Target: DUF4325 domain-containing protein from Treponema.

Target sequence: MEYQMDKYGTNITNEEVTSKLSNDIMKIINDTKDEIITLNFGNIKLLSTIAARSIFKPIADKYNLEKMFQRIEMLNVEKDLRVILNHALNSLVSET

Starting nanobody (VHH), numbered sequentially along the chain: QVKLQESGGGLVQPGESLTLSCAVSVRSFSTFDLGWYRQAPGKQREMVASIDRFGIRMYLDSVKGRFTVSRDNTKNTVKLQMNSLKPEDTAIYYCNADTEADDIETDYWGQGTQVTVSS

A model of the two together, with the target as the first chain:
């Protein structure tokens, strides 16, 4: 199951966008059970650490973190974006 | 000192498979983000696949569905399973390990292993 992260624009910097993305991803998680969910970042121009955290925090709160991370793959993540995503995810794990 | 040692490269025919392995000599392996990069002659090094410390996998679009990255925190290894190899996959493949020790981001690189897919 592939989900396009640019669905609500290529700049992911505000709560309205991150909330919609988070809700869409949670719905896919609920609807697909054990399928791998591929998040495509191919057209993303801007993603802040705060925004990345806002996408994944609600998902981490609702689901088992370890099992949820095993279901997610990411596609077309450039080096700078990888650093931002890893930093955001690390901050979520350290809160538990 | 952190040392990374790649293995598993070689010469193969199109459509064949290879498994690359990287042994990482470090005590805190589970805190590292790991990745595989490649560099073909005359080209810039590019990220092929990565697996972060939480198990999230990231791929270059052109290898998705053909390559699989995995890690084993008990053996301190990261692997790249490469299936359906194509001539454009020919490159030196490098293991990378990244950490934020003491608020300092530090990258470690292996020496590389050659993968050649005959045309």

All structures and binding outcomes below were predicted by a structure model, and none was measured in an assay.

Mutant 1, Arg53Met in CDR2, performed about as well in silico as its parent, the starting design. Arg53 had only grazed target Asn90. The nanobody adopted a different pose, in which the methionine made similarly faint contact with target Phe69. Neither side chain was well engaged, and the parent was kept.

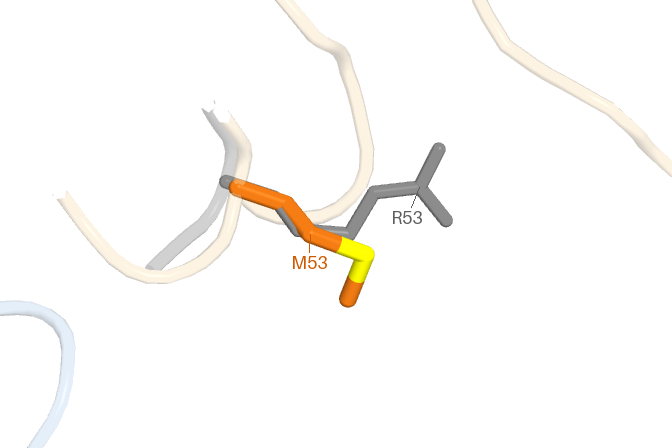
Arg53Met, with the old binder laid onto the new pose, the old side chain gray and the new one orange; target residues, blue in close-ups, are too distant to be drawn here. The close-ups each come from a single predicted structure, whose polar contacts are dashed; the discussion ignores those that don't recur across predictions.

Mutant 2 carried Ser50Trp in CDR2 and left predicted binding essentially unchanged. The large indole rested against target Arg82, which the serine had scarcely reached. The added contact brought no net benefit, so Ser50 stayed.

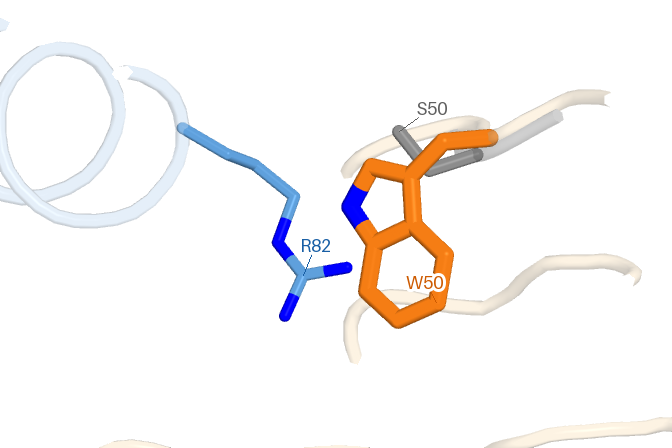
Ser50Trp beside target Arg82.

Mutant 3, Asp52Thr in CDR2, was predicted to improve binding greatly. Aspartate had lightly touched target Asn86 and Leu89, while threonine brushed only Asn86, and binder Asp61 lost its packing against target Asn76. These contacts did not explain the gain. Possibly it helped to remove a charge that had no partner and sat near a hydrophobic part of the target helix. This mutant became the parent.

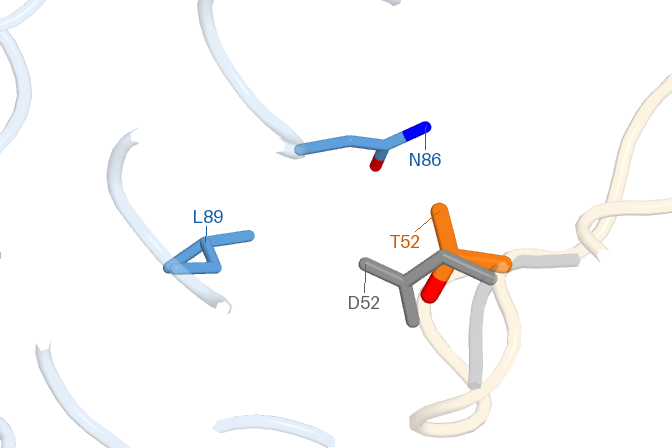
Asp52Thr with target Asn86 and Leu89.

Mutant 4, Leu34Phe + Phe54Tyr + Arg57Gly + Tyr59Ala, fell far below the parent in silico and yielded no reliable pose. In the parent, Phe54 lay against a largely hydrophobic target patch around Phe69 and Val93. Binder Arg57 and Tyr59 both packed against target Glu73 and formed backbone hydrogen bonds with target Met74. Glycine and alanine may have loosened this strand pairing, though the four substitutions could not be judged separately. None was retained.

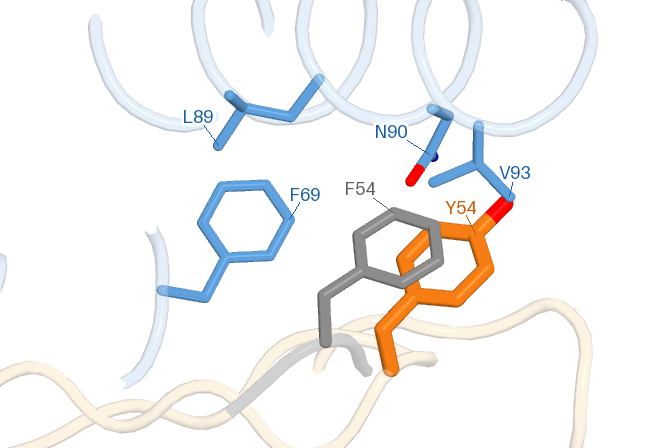
Phe54Tyr with target Phe69, Leu89, Asn90 and Val93.

Mutant 5 combined Leu34Trp + Arg53Ile + Tyr59Arg + Asp107Trp and was predicted to destabilize the complex severely. Arg59 gained a salt bridge to target Glu73 but lacked the tyrosine's backbone hydrogen bond to target Asn76. The salt bridge from binder Asp107 to target Lys79 disappeared, neither tryptophan found a lasting contact, and Ile53 remained peripheral. The lost polar links may have outweighed the gains, which included a salt bridge from binder Lys64 to target Glu2. The parent stood.

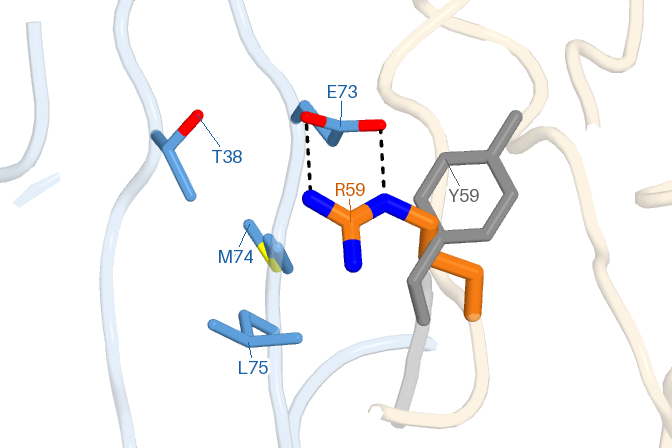
Tyr59Arg with target Thr38, Glu73, Met74 and Leu75.

Mutant 6, Asp33Glu in CDR1, underperformed in silico. Aspartate had hydrogen-bonded to target Asn86, whereas glutamate merely lay against it, and binder Asp107 lost its salt bridge to target Lys79. In this background, the extra methylene apparently put the carboxylate out of position. The mutant was set aside.

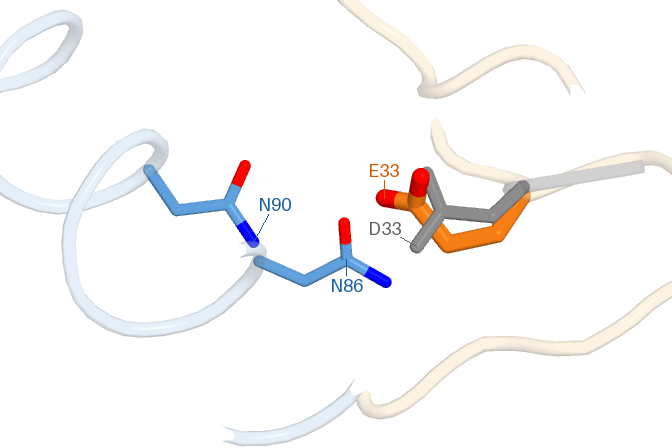
Asp33Glu near target Asn86 and Asn90.

Mutant 7, Asp33Glu + Thr52Ala + Ile56Leu + Met58Phe, was predicted to stabilize the complex. This time Glu33 hydrogen-bonded to target Asn86 and formed a salt bridge with target Arg82, while Ala52 stayed in slight contact with Asn86. Leu56 kept the packing against target Phe69 and Met74, and Phe58 that against target Met74, Val77 and Arg82. Framework Met47 also reached Arg82, although binder Phe54 lost target Leu89 and binder Arg57 lost its salt bridge to target Glu73.

A rigid aromatic ring at position 58 may have filled the site better than flexible methionine, but no mutant isolated that effect. Since Asp33Glu alone had been unfavorable, the gain presumably depended on one or more of its companions. All four substitutions entered the parent.

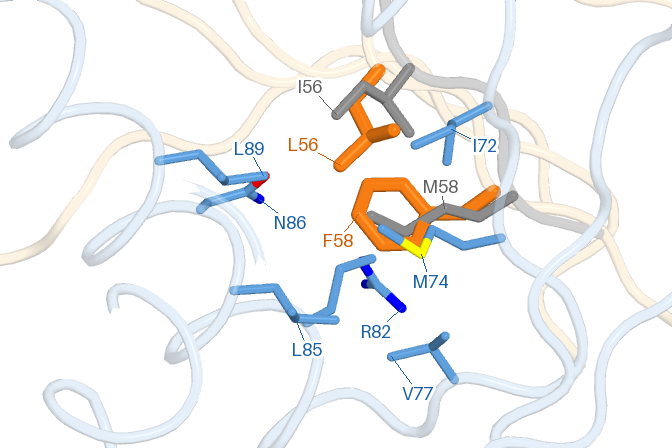
Met58Phe and Ile56Leu among target Ile72, Met74, Val77, Arg82, Leu85, Asn86 and Leu89.

With Arg53Ser, mutant 8 outperformed that parent in silico. Serine, like arginine, hardly touched target Asn90, and the main differences appeared nearby. Binder Phe54 gained packing against target Asn86 and Leu89, and binder Arg57 regained a hydrogen bond to the backbone of target Gln70, while Glu33 packed less against target Arg82. A small polar residue may have let CDR2 settle closer to the target. Ser53 was carried forward.

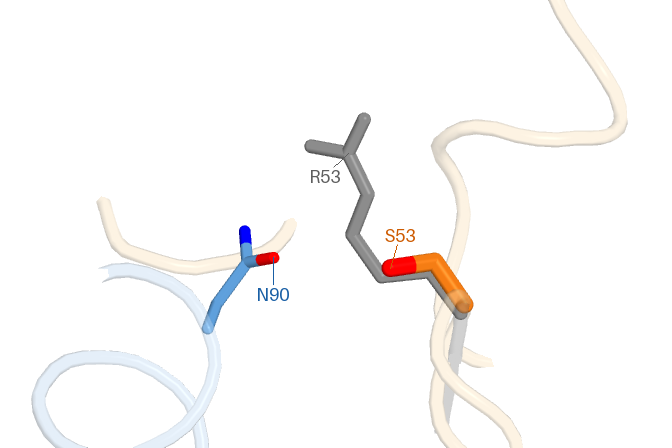
Arg53Ser beside target Asn90.

Mutant 9, Asp103Gly in CDR3, made no appreciable difference to predicted binding. Neither residue held a consistent contact with the target, as would be expected of a loop position outside the interface. The substitution was not adopted on its own.

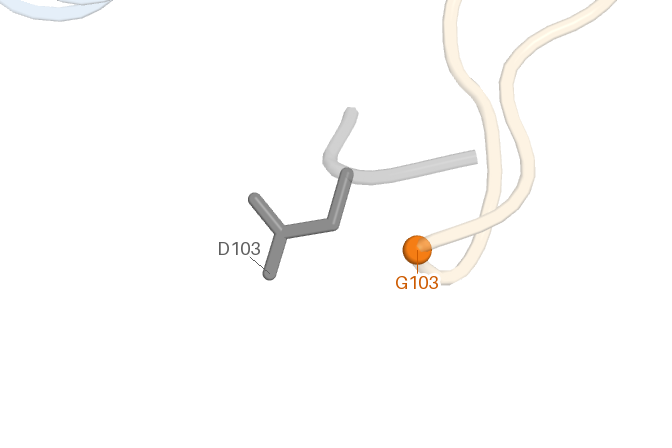
Asp103Gly, with the old binder laid onto the new pose and no target residue near enough to draw.

Mutant 10 brought together Phe32Tyr + Glu33His + Asp103Gly + Glu105Leu and was predicted to improve binding. His33 packed against target Asn86, giving up the glutamate's hydrogen bond there and its salt bridge to target Arg82. In CDR3, Asp98 now paired with Arg82, and Glu100 gained a hydrogen bond to target His87. Leu105 made a hydrophobic contact with target Val83, where glutamate had made no steady contact at all. Binder positions 32 and 103 stayed off the interface.

Closer engagement of CDR3 with the target helix was a plausible explanation. Asp103Gly had been neutral alone, but the credit could not be divided among the rest. The whole set passed into the parent.

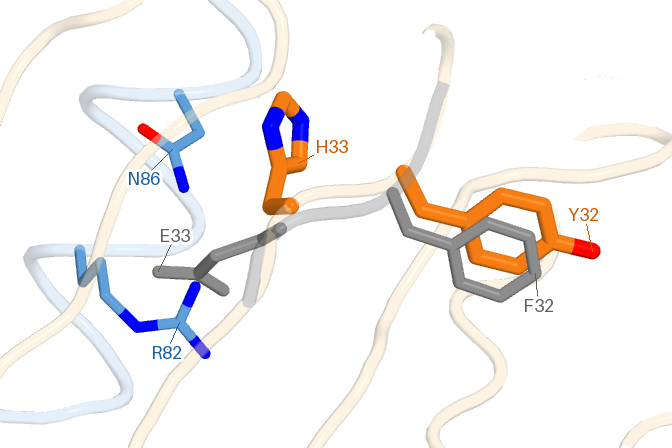
Glu33His and Phe32Tyr with target Arg82 and Asn86.

Mutant 11, Ser28Gly in CDR1, roughly matched the parent in silico. The position had no stable target contact before or after, so removing the hydroxyl seemed to cost the interface nothing. Ser28 was kept.

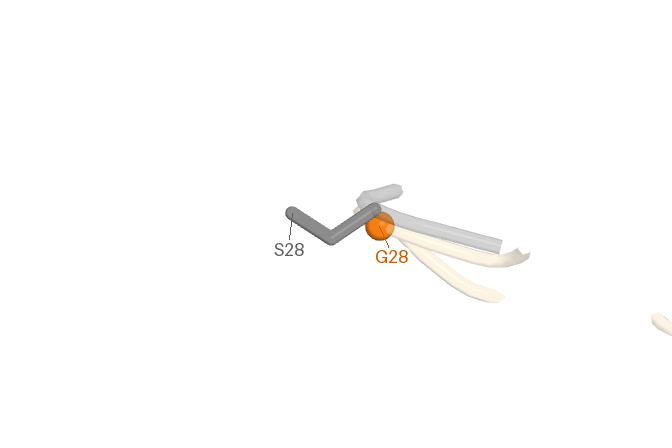
Ser28Gly, with no target residue close enough to be shown.

For mutant 12, Ser50Asn + Phe54His + Phe58His + Asp107Glu, the prediction was a large loss of binding. His54 retained target Phe69, Leu89 and Asn90 but lost Asn86 and Val93. His58 also lost target Asn86, and binder Met47 came away from target Arg82. Asn50 now packed against that arginine, and Glu107 preserved the salt bridge to target Lys79. The likeliest cause was that smaller, more polar rings covered the hydrophobic surfaces poorly, although neither histidine was tested alone. The parent was unchanged.

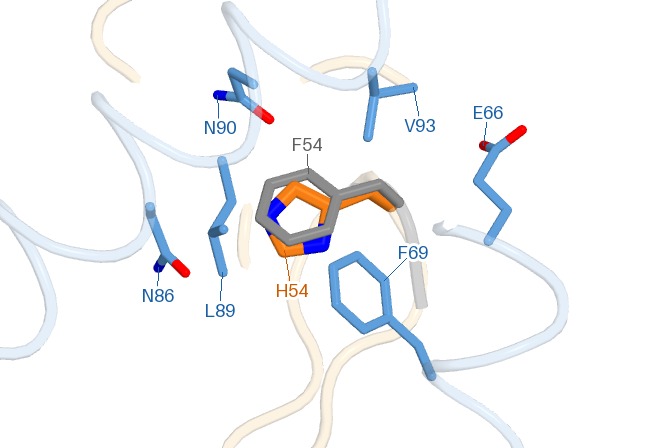
Phe54His with target Glu66, Phe69, Asn86, Leu89, Asn90 and Val93.

Ser53Ile, mutant 13, was predicted to impair binding. Both residues only skimmed target Asn90, so direct contacts gave no explanation. Serine had now outperformed arginine and isoleucine, and methionine had been no better than arginine, suggesting that this part of CDR2 preferred a small side chain. Ser53 remained.

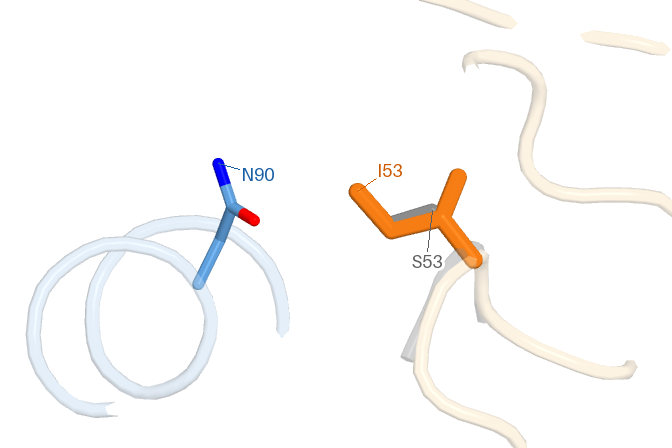
Ser53Ile next to target Asn90.

Mutant 14, Gly55Arg in CDR2, left the predicted stability of the complex about the same. Arginine had the same marginal contact with target Phe69 as glycine, probably because its side chain pointed into solvent. It was not carried forward.

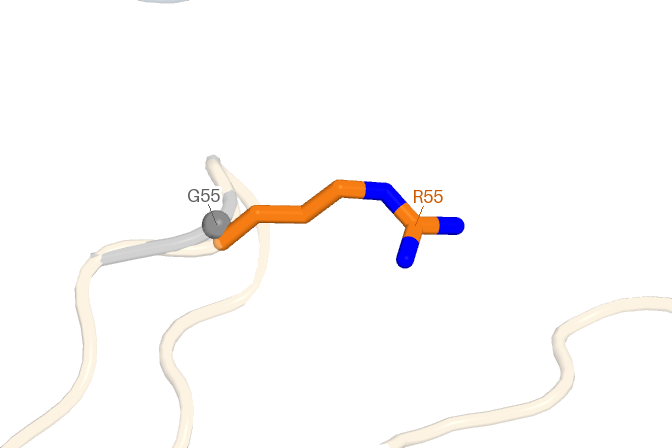
Gly55Arg, with no target residue within drawing distance.

Mutant 15, Glu100Asp in CDR3, was level with the parent in silico. Either acid packed against target His87 and hydrogen-bonded to it, so the loop apparently accommodated both side-chain lengths. The parent kept Glu100.

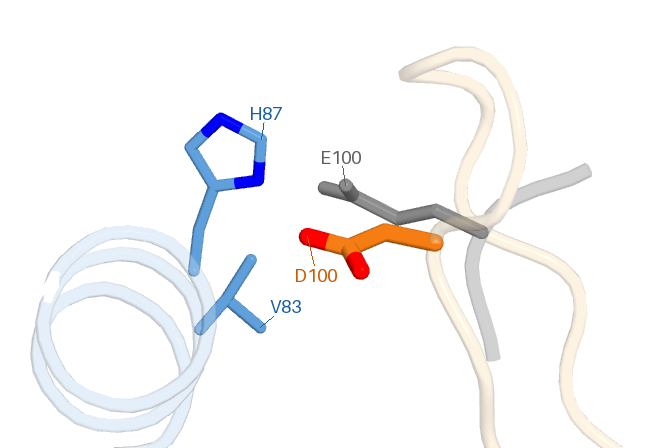
Glu100Asp with target Val83 and His87.

Mutant 16, His33Tyr + Gly55Pro + Arg57Ala + Phe58Gly, was predicted to destabilize the complex greatly, and the nanobody could not be placed with confidence. The substitutions removed the Arg57 side chain that paired with target Glu73 and the Phe58 ring that covered target Met74, Val77, Arg82 and Asn86. Proline may also have strained the CDR2 turn, and tyrosine added bulk where His33 had met target Asn86. Any of these could have contributed, and all were discarded.

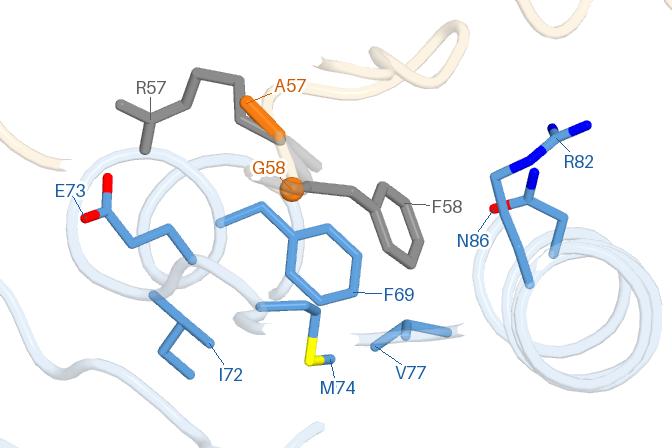
Arg57Ala and Phe58Gly, with the mutant laid onto the parent's pose beside target Phe69, Ile72, Glu73, Met74, Val77, Arg82 and Asn86.

Mutant 17, His33Tyr + Leu56His + Glu100Gln + Leu105Phe, underperformed by a wide margin in silico, again without a dependable pose. Leu56 had nestled against target Phe69, Ile72 and Met74, a nonpolar setting likely to suit histidine poorly. The other substitutions altered the partners of target Asn86, His87 and Val83, so the cause remained unresolved. The parent was retained.

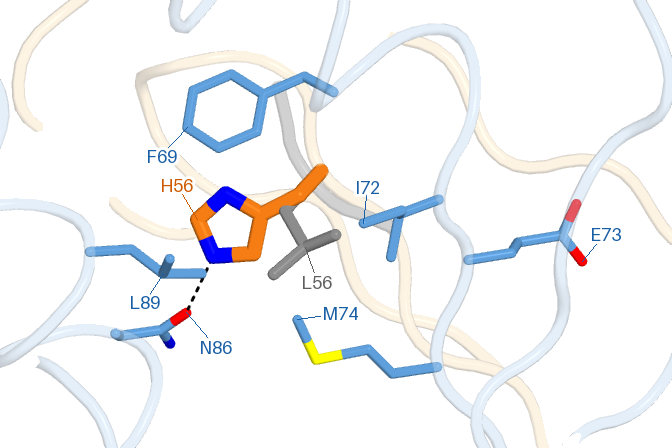
Leu56His with target Phe69, Ile72, Glu73, Met74, Asn86 and Leu89.

Mutant 18, Phe54Leu + Gly55His + Phe58Trp + Asn96Lys, was predicted to impair binding severely. No trustworthy pose emerged, leaving only the parent's contacts as a guide. Leucine may have covered less of the target patch around Phe69, Leu89 and Val93, and tryptophan may have been too large for the site by target Met74 and Val77. Lys96 also put a positive charge at a position that had bordered target Arg82. These effects were not separated, and the mutant was dropped.

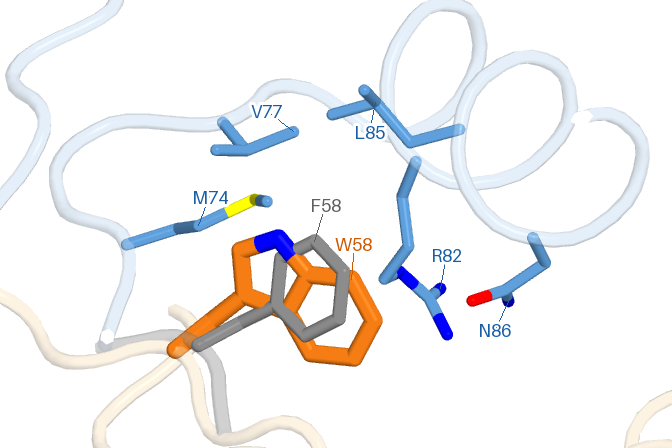
Phe58Trp with target Met74, Val77, Arg82, Leu85 and Asn86.

The best design overall was mutant 10, which far outperformed the starting nanobody in silico and had a confidently predicted interface. It differed from the start by Phe32Tyr + Asp33His + Asp52Ala + Arg53Ser + Ile56Leu + Met58Phe + Asp103Gly + Glu105Leu.

Final sequence: QVKLQESGGGLVQPGESLTLSCAVSVRSFSTYHLGWYRQAPGKQREMVASIASFGLRFYLDSVKGRFTVSRDNTKNTVKLQMNSLKPEDTAIYYCNADTEADGILTDYWGQGTQVTVSS

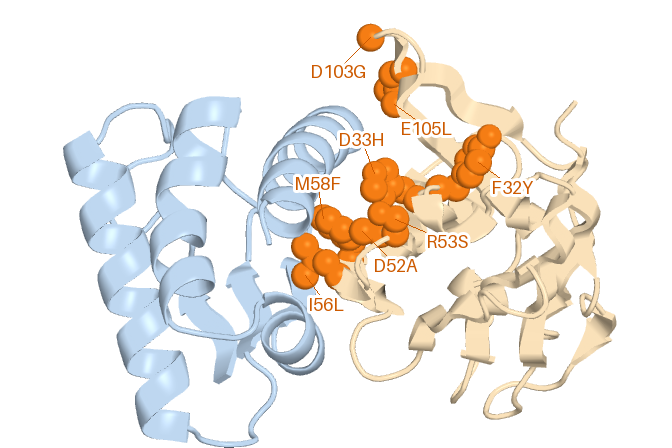
The whole final complex, with the target pale blue, the binder pale orange and the side chains that differ from the start as orange spheres.

The predictions favored a binder built around a hydrophobic CDR2: Phe54 against target Phe69, Leu89 and Val93, an aliphatic residue at 56 against target Phe69 and Met74, and Phe58 against target Met74, Val77 and Arg82. Binder Arg57 and Tyr59 aligned this segment through backbone hydrogen bonds to target Met74 and Asn76, with their side chains on target Glu73. The clearest single-substitution gains came at the edge of this core, from an uncharged threonine at 52, later alanine, and a small serine at 53.

Along the target helix, the favored design matched each residue's chemistry. Binder Asp98 and Tyr37 met target Arg82, Asp107 met target Lys79, and either acid at 100 met target His87. Leu105 covered target Val83 and His33 lay on target Asn86, though both were supported only as part of a combination. The single substitutions at binder positions 28, 50, 55 and 103 made little difference.

The predictions disfavored aspartate at 52 and bulky residues at 53. With less certainty, because the evidence came from combined substitutions, they also disfavored polar rings at 54, 56 or 58, a much smaller or larger residue at 58, tyrosine at 33, and loss of the side chains at 57 and 59 or of the acid at 107.